# Tuning a nanobody against a DUF3850 protein

The target is a DUF3850 domain-containing protein from Bacillota.

Target sequence: MKEHSLKLRQPYYADVESGKKTFEIRKADRNYEVGDVLILEEVECANDLSYRFTGRNLLRRIVYITDFMQRAGYVVLGLEPYCDDYNVGSESLTTVDEVTAYDPHVDKV

Starting nanobody, numbered sequentially along its chain: DVQLVESGGGLVQPGGSLRLSCAASGDIFYIPTMGWYRQAPGKQRELVATILSGGLRRYADSVKGRFTISRDNAKNTVYLQMNSLRPEDTAVYYCNARVYNYDDTLKDYWGQGTLVTVSS

The two are predicted to dock like this:
């Protein structure tokens, strides 16, 4: 299981947060797999060339992938809420298996 | 480029405490994730804890209830409070950060490591 950090503009972030938007359309510039986690980082855009991270994020699990009728190199990711490995506060119950599935050293080399 | 500088390692008796710090500096637009990993002799590097910019935390099972990760986003600094230390916590501890540089690329950076030794 891999974790993918992605930027998400405020209007769409709010729609994912509320449950209205249950998918993402993204360039397949990384190997997305069913079971992977998206860390959606909220961004506020001032214009096309200027944005900032607000510091808010959301976790979603990929449960479906299709490229049907998409531009070449783009995929649709079907999402569900995910928070099993992370929590707010000083303690969390995190499995080692999920840690080994997300290994930054393998992805960097 | 980005530099991570760890501090706070050392020799401590079992049951003791240490606080690790790691400050990131350089070409930093945003840091979505900071964390601590460790590597004992003859073992693979393993996750100890991570913390997201939004405050969500993840811990390895072996350290839950004893270690606390925190971060100061204004200082680009991550901390690891290590309590109730055991000999099996002996390792080199590495700081990690996932960083958006100003050219909008997302990269992983690693510190040089700080040695923690737990022995009587």
């Amino acid at each position: 299981m891999k974790e993918h950090s992605l930027k998400l503009r405020q209007p769409y972030y709010a729609d994912v947060e509320s449950g209205k938007k249950t998918f993402e359309i993204r360039k397949a510039d990384r190997n997305y797999e069913v079971g992977d986690v998206l860390i959606l980082e909220e961004v506020e855009c001032a214009n096309d060339l200027s944005y900032r991270f607000t510091g808010r994020n959301l976790l979603r699990r990929i449960v479906y992938i299709t490229d049907f009728m998409q531009r070449a190199g783009y995929v649709v990711l079907g999402l569900e809420p995910y928070c099993d490995d992370y929590n707010v506060g000083s303690e969390s119950l995190t499995t080692v298996d999920e840690v080994t599935a997300y290994d930054p050293h393998v992805d960097k080399v | 480029d980005v530099q991570l500088v760890e501090s706070g390692g050392g020799l401590v008796q079992p049951g003791g405490s240490l606080r690790l710090s790691c400050a990131a500096s350089g070409d930093i637009f945003y840091i979505p994730t900071m964390g601590w990993y460790r590597q004992a002799p003859g073992k693979q590097r393993e996750l100890v804890a991570t913390i997201l910019s939004g405050g969500l935390r993840r811990y390895a099972d072996s350290v839950k209830g004893r270690f606390t990760i925190s971060r100061d986003n204004a200082k680009n600094t991550v901390y690891l409070q290590m309590n109730s230390l055991r000999p099996e916590d002996t390792a080199v501890y590495y700081c990690n950060a996932r960083v958006y540089n100003y050219d909008d690329t997302l990269k992983d950076y690693w510190g040089q490591g700080t040695l923690v030794t737990v022995s009587s």

All structures and effects on binding are computed rather than measured, reflecting how a structure prediction model judges the interface.

## CDR2 and the target's loop around Y86

Predicted binding by the S53->M + G55->E + R57->Y mutant surpasses that of the starting nanobody. In CDR2, S53 hydrogen-bonds to the target's N57, while M53 holds that residue through a backbone hydrogen bond and also rests against target G55. R57 only grazes the target's D85, whereas Y57 lies against target N87 and V88 and pairs its backbone with that of N87. Binder position 55 makes no lasting contact in either form.

The binder shifts, giving up the backbone hydrogen bond between its G54 and target G55. The new hold on the loop may outweigh that loss, and this mutant becomes the parent sequence, on which further mutations are made.

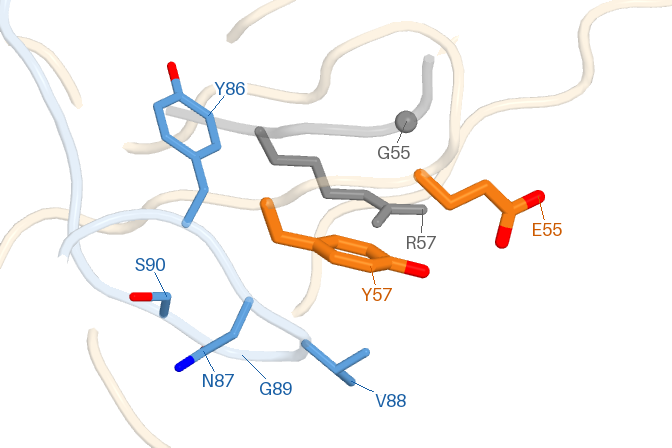
R57->Y and G55->E beside target Y86, N87 and V88, with old side chains in gray, new ones in orange and target residues in blue. Only one of the repeated predictions is pictured each time, with dashes for its possible hydrogen bonds; the text counts only contacts that most of the models share.

Following L52->R + R58->H + Y59->I, the nanobody is expected to bind far less tightly. In the parent sequence, L52 sits against the target's I39, L59 and Y86, R58 touches target Y86 and forms a salt bridge with target D85, and Y59 meets target E91. The mutant cannot be placed reliably. Adding charge to a hydrophobic patch and removing a salt bridge are both plausible causes.

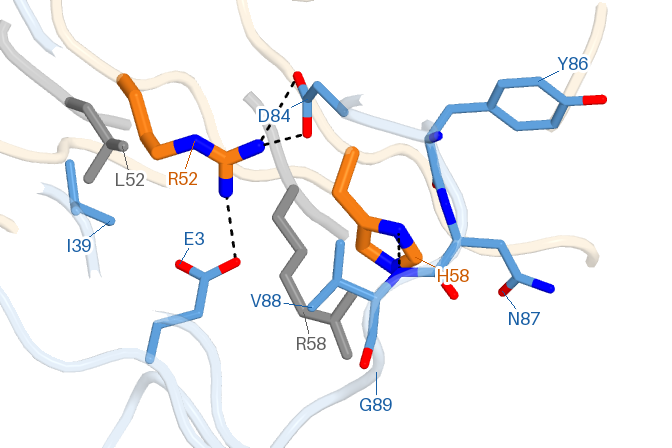
R58->H and L52->R near target E3, I39 and Y86.

With Y57->R alone, modelled binding drops sharply. This reversion removes the ring that lies on the target's N87 and V88, and no dependable pose remains. Arginine could in principle make the same backbone hydrogen bond, so the tyrosine side chain probably helps to seat the loop.

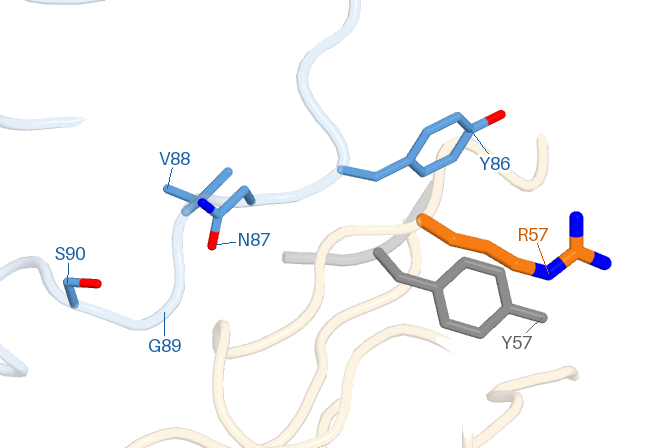
Y57->R beside target residues Y86 to S90.

The L56->F mutant should, by prediction, bind about as well as the parent sequence. L56 touches only the target's L59, while the larger F56 also reaches target N57, Y86 and V88. The binder moves, and its Y30 gains packing and a hydrogen bond with target E41. These extra contacts bring no clear benefit, so L56 stays.

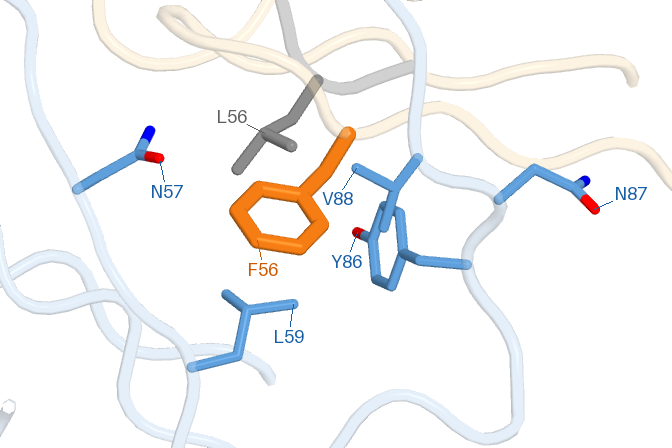
L56->F among target N57, L59, Y86 and V88.

## CDR1 and CDR2 along the target's strands

The P32->L mutant is predicted to lose affinity. P32, in CDR1, fits against S5 and E41 on the target's strands. Leucine keeps only the E41 contact, and the pose changes. Proline's compact ring restricts the backbone, so it may both fit this spot and hold the loop in shape.

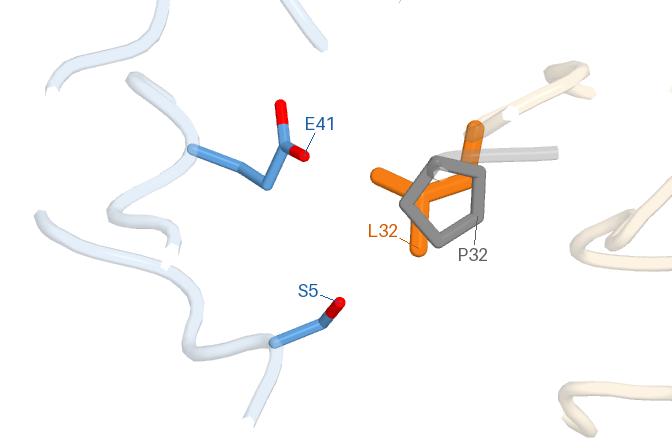
P32->L facing target S5 and E41.

Computed binding by the M53->S + Y57->R + T105->E mutant falls far behind that of the parent sequence. It removes the methionine lying on target G55 and the tyrosine lying on target N87 and V88, and adds charge in CDR3 where T105 skims target Y102. No convincing complex emerges. Since Y57->R is very damaging alone, the result says little about the other two mutations.

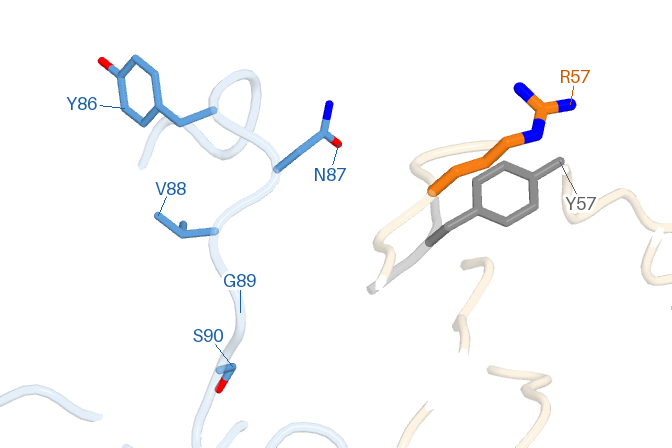
Y57->R, from the triple mutant, near target Y86, N87 and V88.

After L52->F + L106->E, the nanobody is predicted to bind much less tightly. The ring may be too bulky for the space L52 occupies among target I39, L59 and Y86. In CDR3, glutamate replaces a leucine that lightly brushes target S5, A101 and Y102. The mutant's placement is uncertain, and the two effects cannot be separated here.

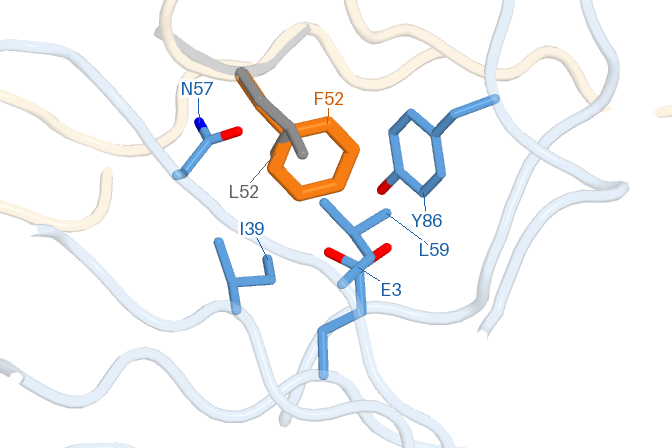
L52->F laid onto the parent pose, with target I39, L59 and Y86.

## The far end of CDR2

Given R58->L + Y59->R, predicted binding drops. L58 still touches the target's D85, but cannot form arginine's salt bridge and no longer meets target Y86. Binder position 59 trades packing against target E91 for a glancing contact with Y86. The binder shifts and its Y30 gains a hydrogen bond to target E41, which apparently does not make up for these losses.

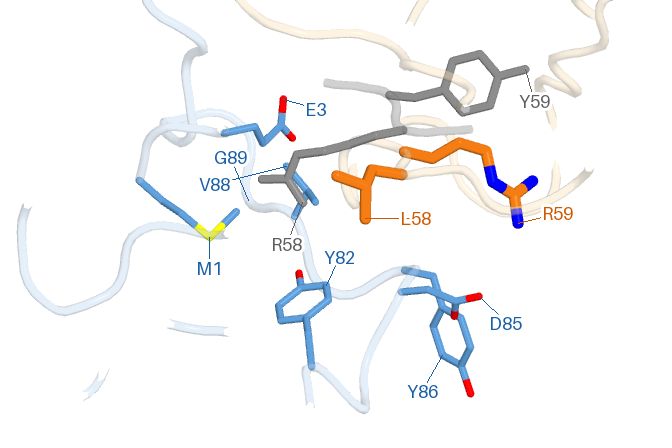
R58->L and Y59->R near target E3, Y82, D85 and Y86.

The R58->G mutant is expected to bind far less avidly than the parent sequence. Glycine removes the side chain that pairs with target D85 and leans on target Y86, and the binder finds no settled position. This single mutation shows that R58 matters, though lost charge, lost packing and a looser backbone could all be responsible.

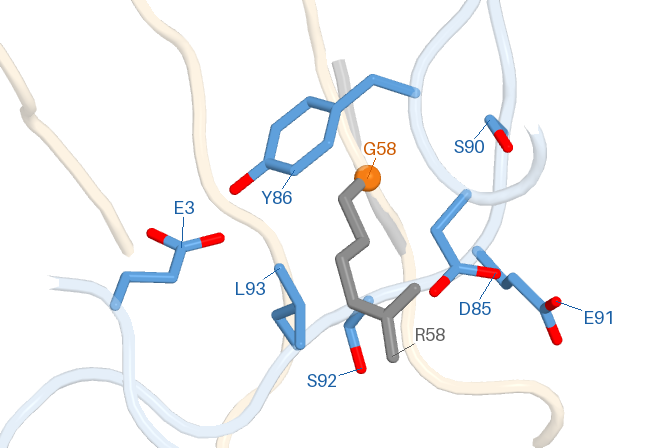
R58->G laid onto the parent pose, with target E3, D85, Y86 and L93.

## CDR1 and CDR3 around the target's F53

The Y100->N mutant loses predicted affinity. Y100, in CDR3, rests against the target's K7 and F53, where a ring suits both the lysine's hydrocarbon stem and the aromatic neighbor. Asparagine is probably too short and polar to cover that surface, although there is no trustworthy pose to confirm this.

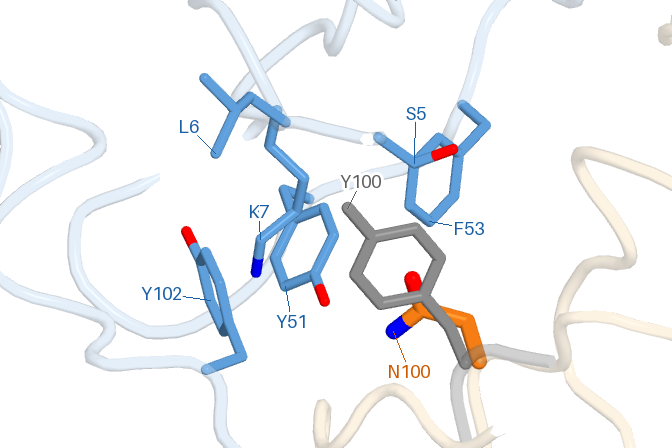
Y100->N laid onto the parent pose, with target S5, K7 and F53.

Modelled binding by the Y30->S + L106->N mutant trails that of the parent sequence by a wide margin. Y30 covers the target's F53 and G55, while L106 only skims target S5, A101 and Y102. With small polar residues at both positions, the complex is poorly defined. Losing the ring seems the likelier cause, but neither mutation is tested alone.

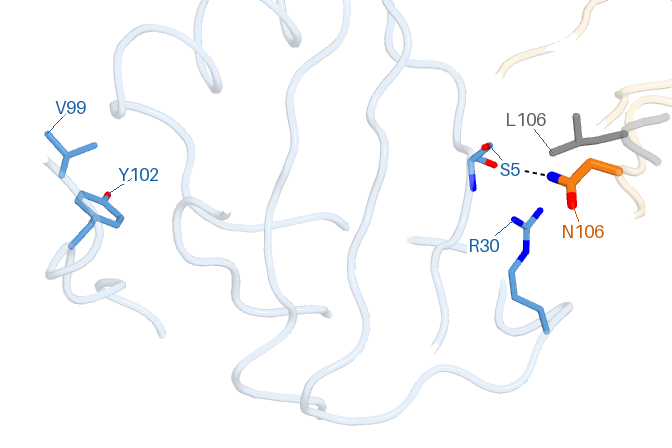
L106->N near target S5, V99 and Y102.

Following Y30->L + L56->M + Y100->N, the nanobody is expected to bind less tightly. L30 keeps contact with target F53 but not G55, and M56 touches target Y86 as well as L59. N100 leaves the target's K7 and F53 to hydrogen-bond with its E41 and the backbone of its S5.

As the binder moves, its P32, L52 and M53 pick up target F53, N57 and E41, respectively. However, F29 comes away from target Y51 and F53, and D104 loses its hydrogen bond to Y51. The new contacts appear to be a poor exchange for the aromatic packing.

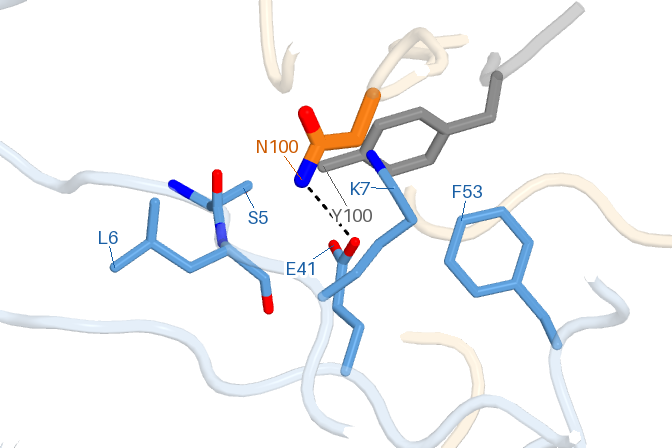
Y100->N with the parent binder laid onto the new pose, near target S5, K7, E41 and F53.

With F29->N, computed binding rises. F29 lies against the target's Y51 and F53, and the smaller N29 retains only F53. The pose adjusts, however, so that binder Y30 reaches target E41 and binder Y100 hydrogen-bonds to target S5, including its backbone. A smaller residue here may let the other interface residues settle more closely. N29 joins the parent sequence.

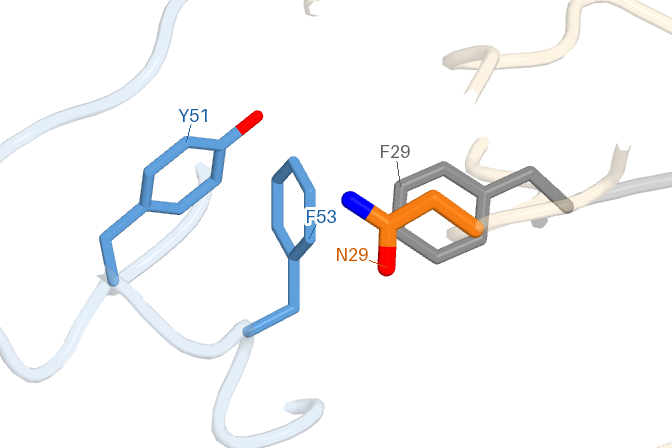
F29->N beside target Y51 and F53.

The P32->Y + Y100->F + D104->S mutant is predicted to bind much less avidly than the new parent sequence. Tyrosine adds bulk where P32 meets target S5 and E41. F100 lacks the hydroxyl that presumably bonds to target S5, and S104 cannot reproduce aspartate's salt bridge with target K7. Any of these could explain why no reliable pose is found.

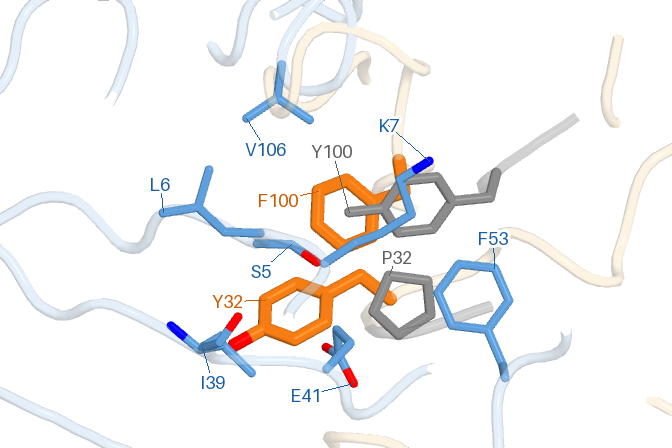
Y100->F and P32->Y laid onto the parent pose, with target S5, K7, E41 and F53.

The Y59->D + Y100->V + K107->I mutant is expected to lose a great deal of affinity. In the parent sequence, Y59 now only grazes target L93, and K107 has no lasting contact. Suspicion therefore falls on valine, which offers neither Y100's hydrogen bonding to target S5 nor its reach across target K7 and F53. With three mutations and an unresolved pose, that remains an inference.

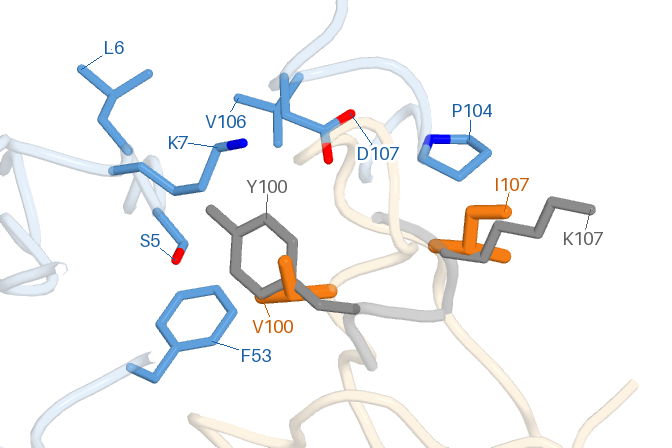
Y100->V and K107->I laid onto the parent pose, with target S5, K7, F53 and P104.

Predicted binding by the N29->M + Y30->K + D104->E mutant lags far behind that of the parent sequence. Position 29 grows again beside target F53, and a flexible cation replaces the ring lying on target E41, F53 and G55. Glutamate keeps D104's charge, but its length may upset the bonds to target K7 and Y51. The mutant has no clear placement to distinguish these explanations.

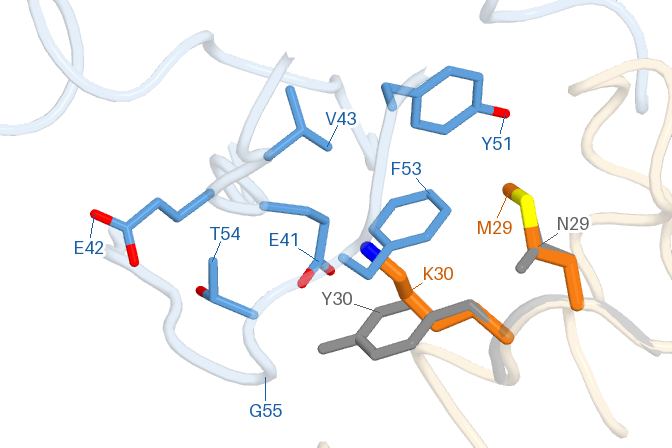
Y30->K and N29->M laid onto the parent pose, with target E41, Y51, F53 and G55.

## CDR2 and CDR3 near the target's E3

After L52->Y, the nanobody is predicted to bind less tightly. Tyrosine keeps the contact with target I39 but leaves L59 and Y86, instead touching target L93 and hydrogen-bonding to target E3. The binder shifts, and its P32 and Y57 lose their packing against target S5 and N87, respectively. The ring seems to fit the hydrophobic patch less well than leucine.

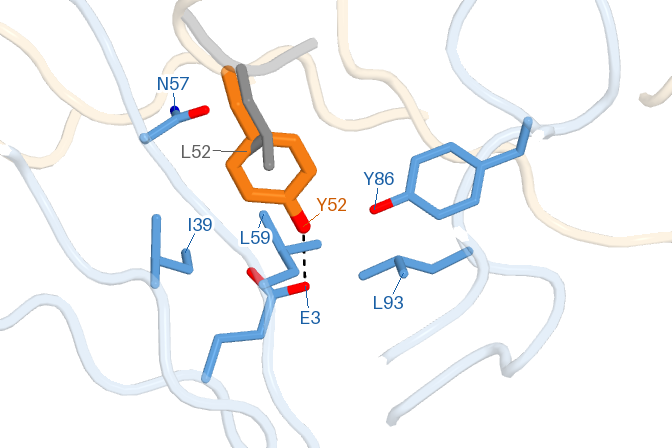
L52->Y among target E3, I39, L59 and L93.

Given R98->I + D108->Q, modelled binding rises. In CDR3, R98 hydrogen-bonds to the backbone of target E3, whereas I98 merely brushes target V96. D108 has no steady partner, but Q108 hydrogen-bonds to the backbone of target D97 in a shifted pose. Removing a negative charge near this acidic loop may help, though neither mutation can be credited alone. Both enter the parent sequence.

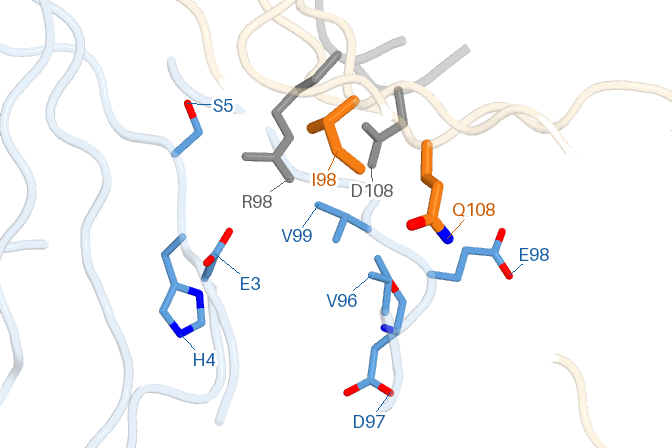
R98->I and D108->Q near target E3, V96, D97 and E98.

The L52->F mutant is expected to bind far less avidly than this parent sequence. L52 spans the target's I39 and L59, while F52 keeps I39 and exchanges L59 for target E3. A new hydrogen bond from binder Y30 to target E41 does not rescue it. Like tyrosine, phenylalanine leaves L59, but it has no hydroxyl to offer E3, which may explain its larger penalty.

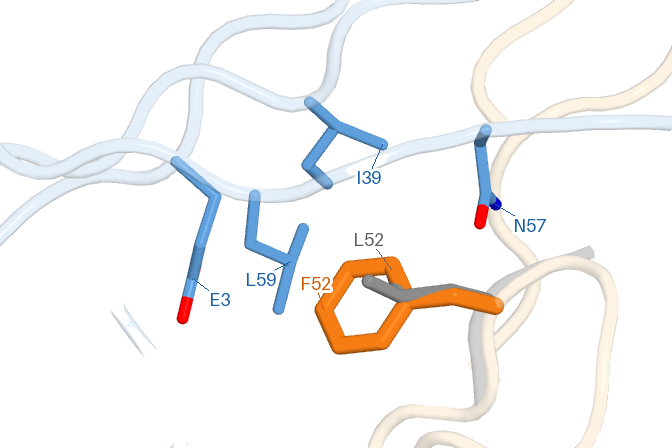
L52->F among target E3, I39, N57 and L59.

## The whole interface

The best design carries F29->N + S53->M + G55->E + R57->Y + R98->I + D108->Q. Its predicted binding is far better than that of the starting nanobody, and its interface is modelled with moderate confidence.

Final sequence: DVQLVESGGGLVQPGGSLRLSCAASGDINYIPTMGWYRQAPGKQRELVATILMGELYRYADSVKGRFTISRDNAKNTVYLQMNSLRPEDTAVYYCNAIVYNYDDTLKQYWGQGTLVTVSS

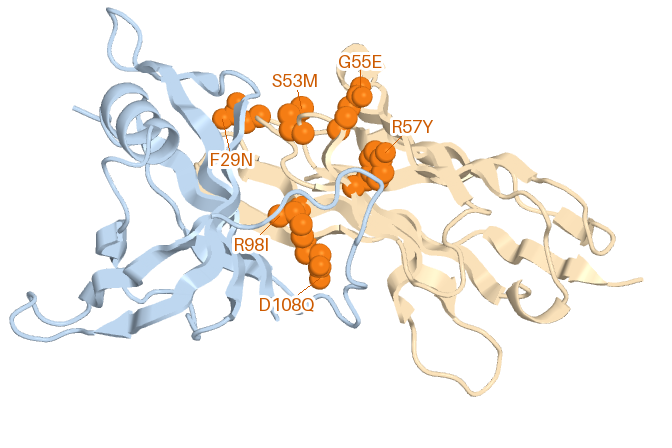
The final complex, with the target in pale blue, the binder in pale orange and side chains that differ from the start as orange spheres.

On the target's strands, the predictions favor tyrosines at binder positions 30 and 100 against target F53, with a smaller N29 that ends up hydrogen-bonded to target Y51. Compact P32 fits target S5 and E41, and acidic D104 pairs with target K7, although D104 is only ever changed alongside other residues. Further along CDR3, L106 and Q108 bond to the backbone of target A101 and D97, and the neutral pair I98 and Q108 is preferred to the charged original.

In CDR2, the predictions favor leucine at 52 against target I39 and L59, and accept either leucine or phenylalanine at 56, while M53 rests on target G55. They favor arginine at 58, whose acidic partner on the target varies with the pose and is finally E3. They also prefer tyrosine to arginine at 57, even though Y57 is not among the final contacts.

The changes to avoid are rings at 52, leucine at 32, arginine at 57, loss of R58, and replacement of the tyrosines beside target F53. Extra contacts alone are a poor guide, since several mutants gain a hydrogen bond and still lose predicted affinity.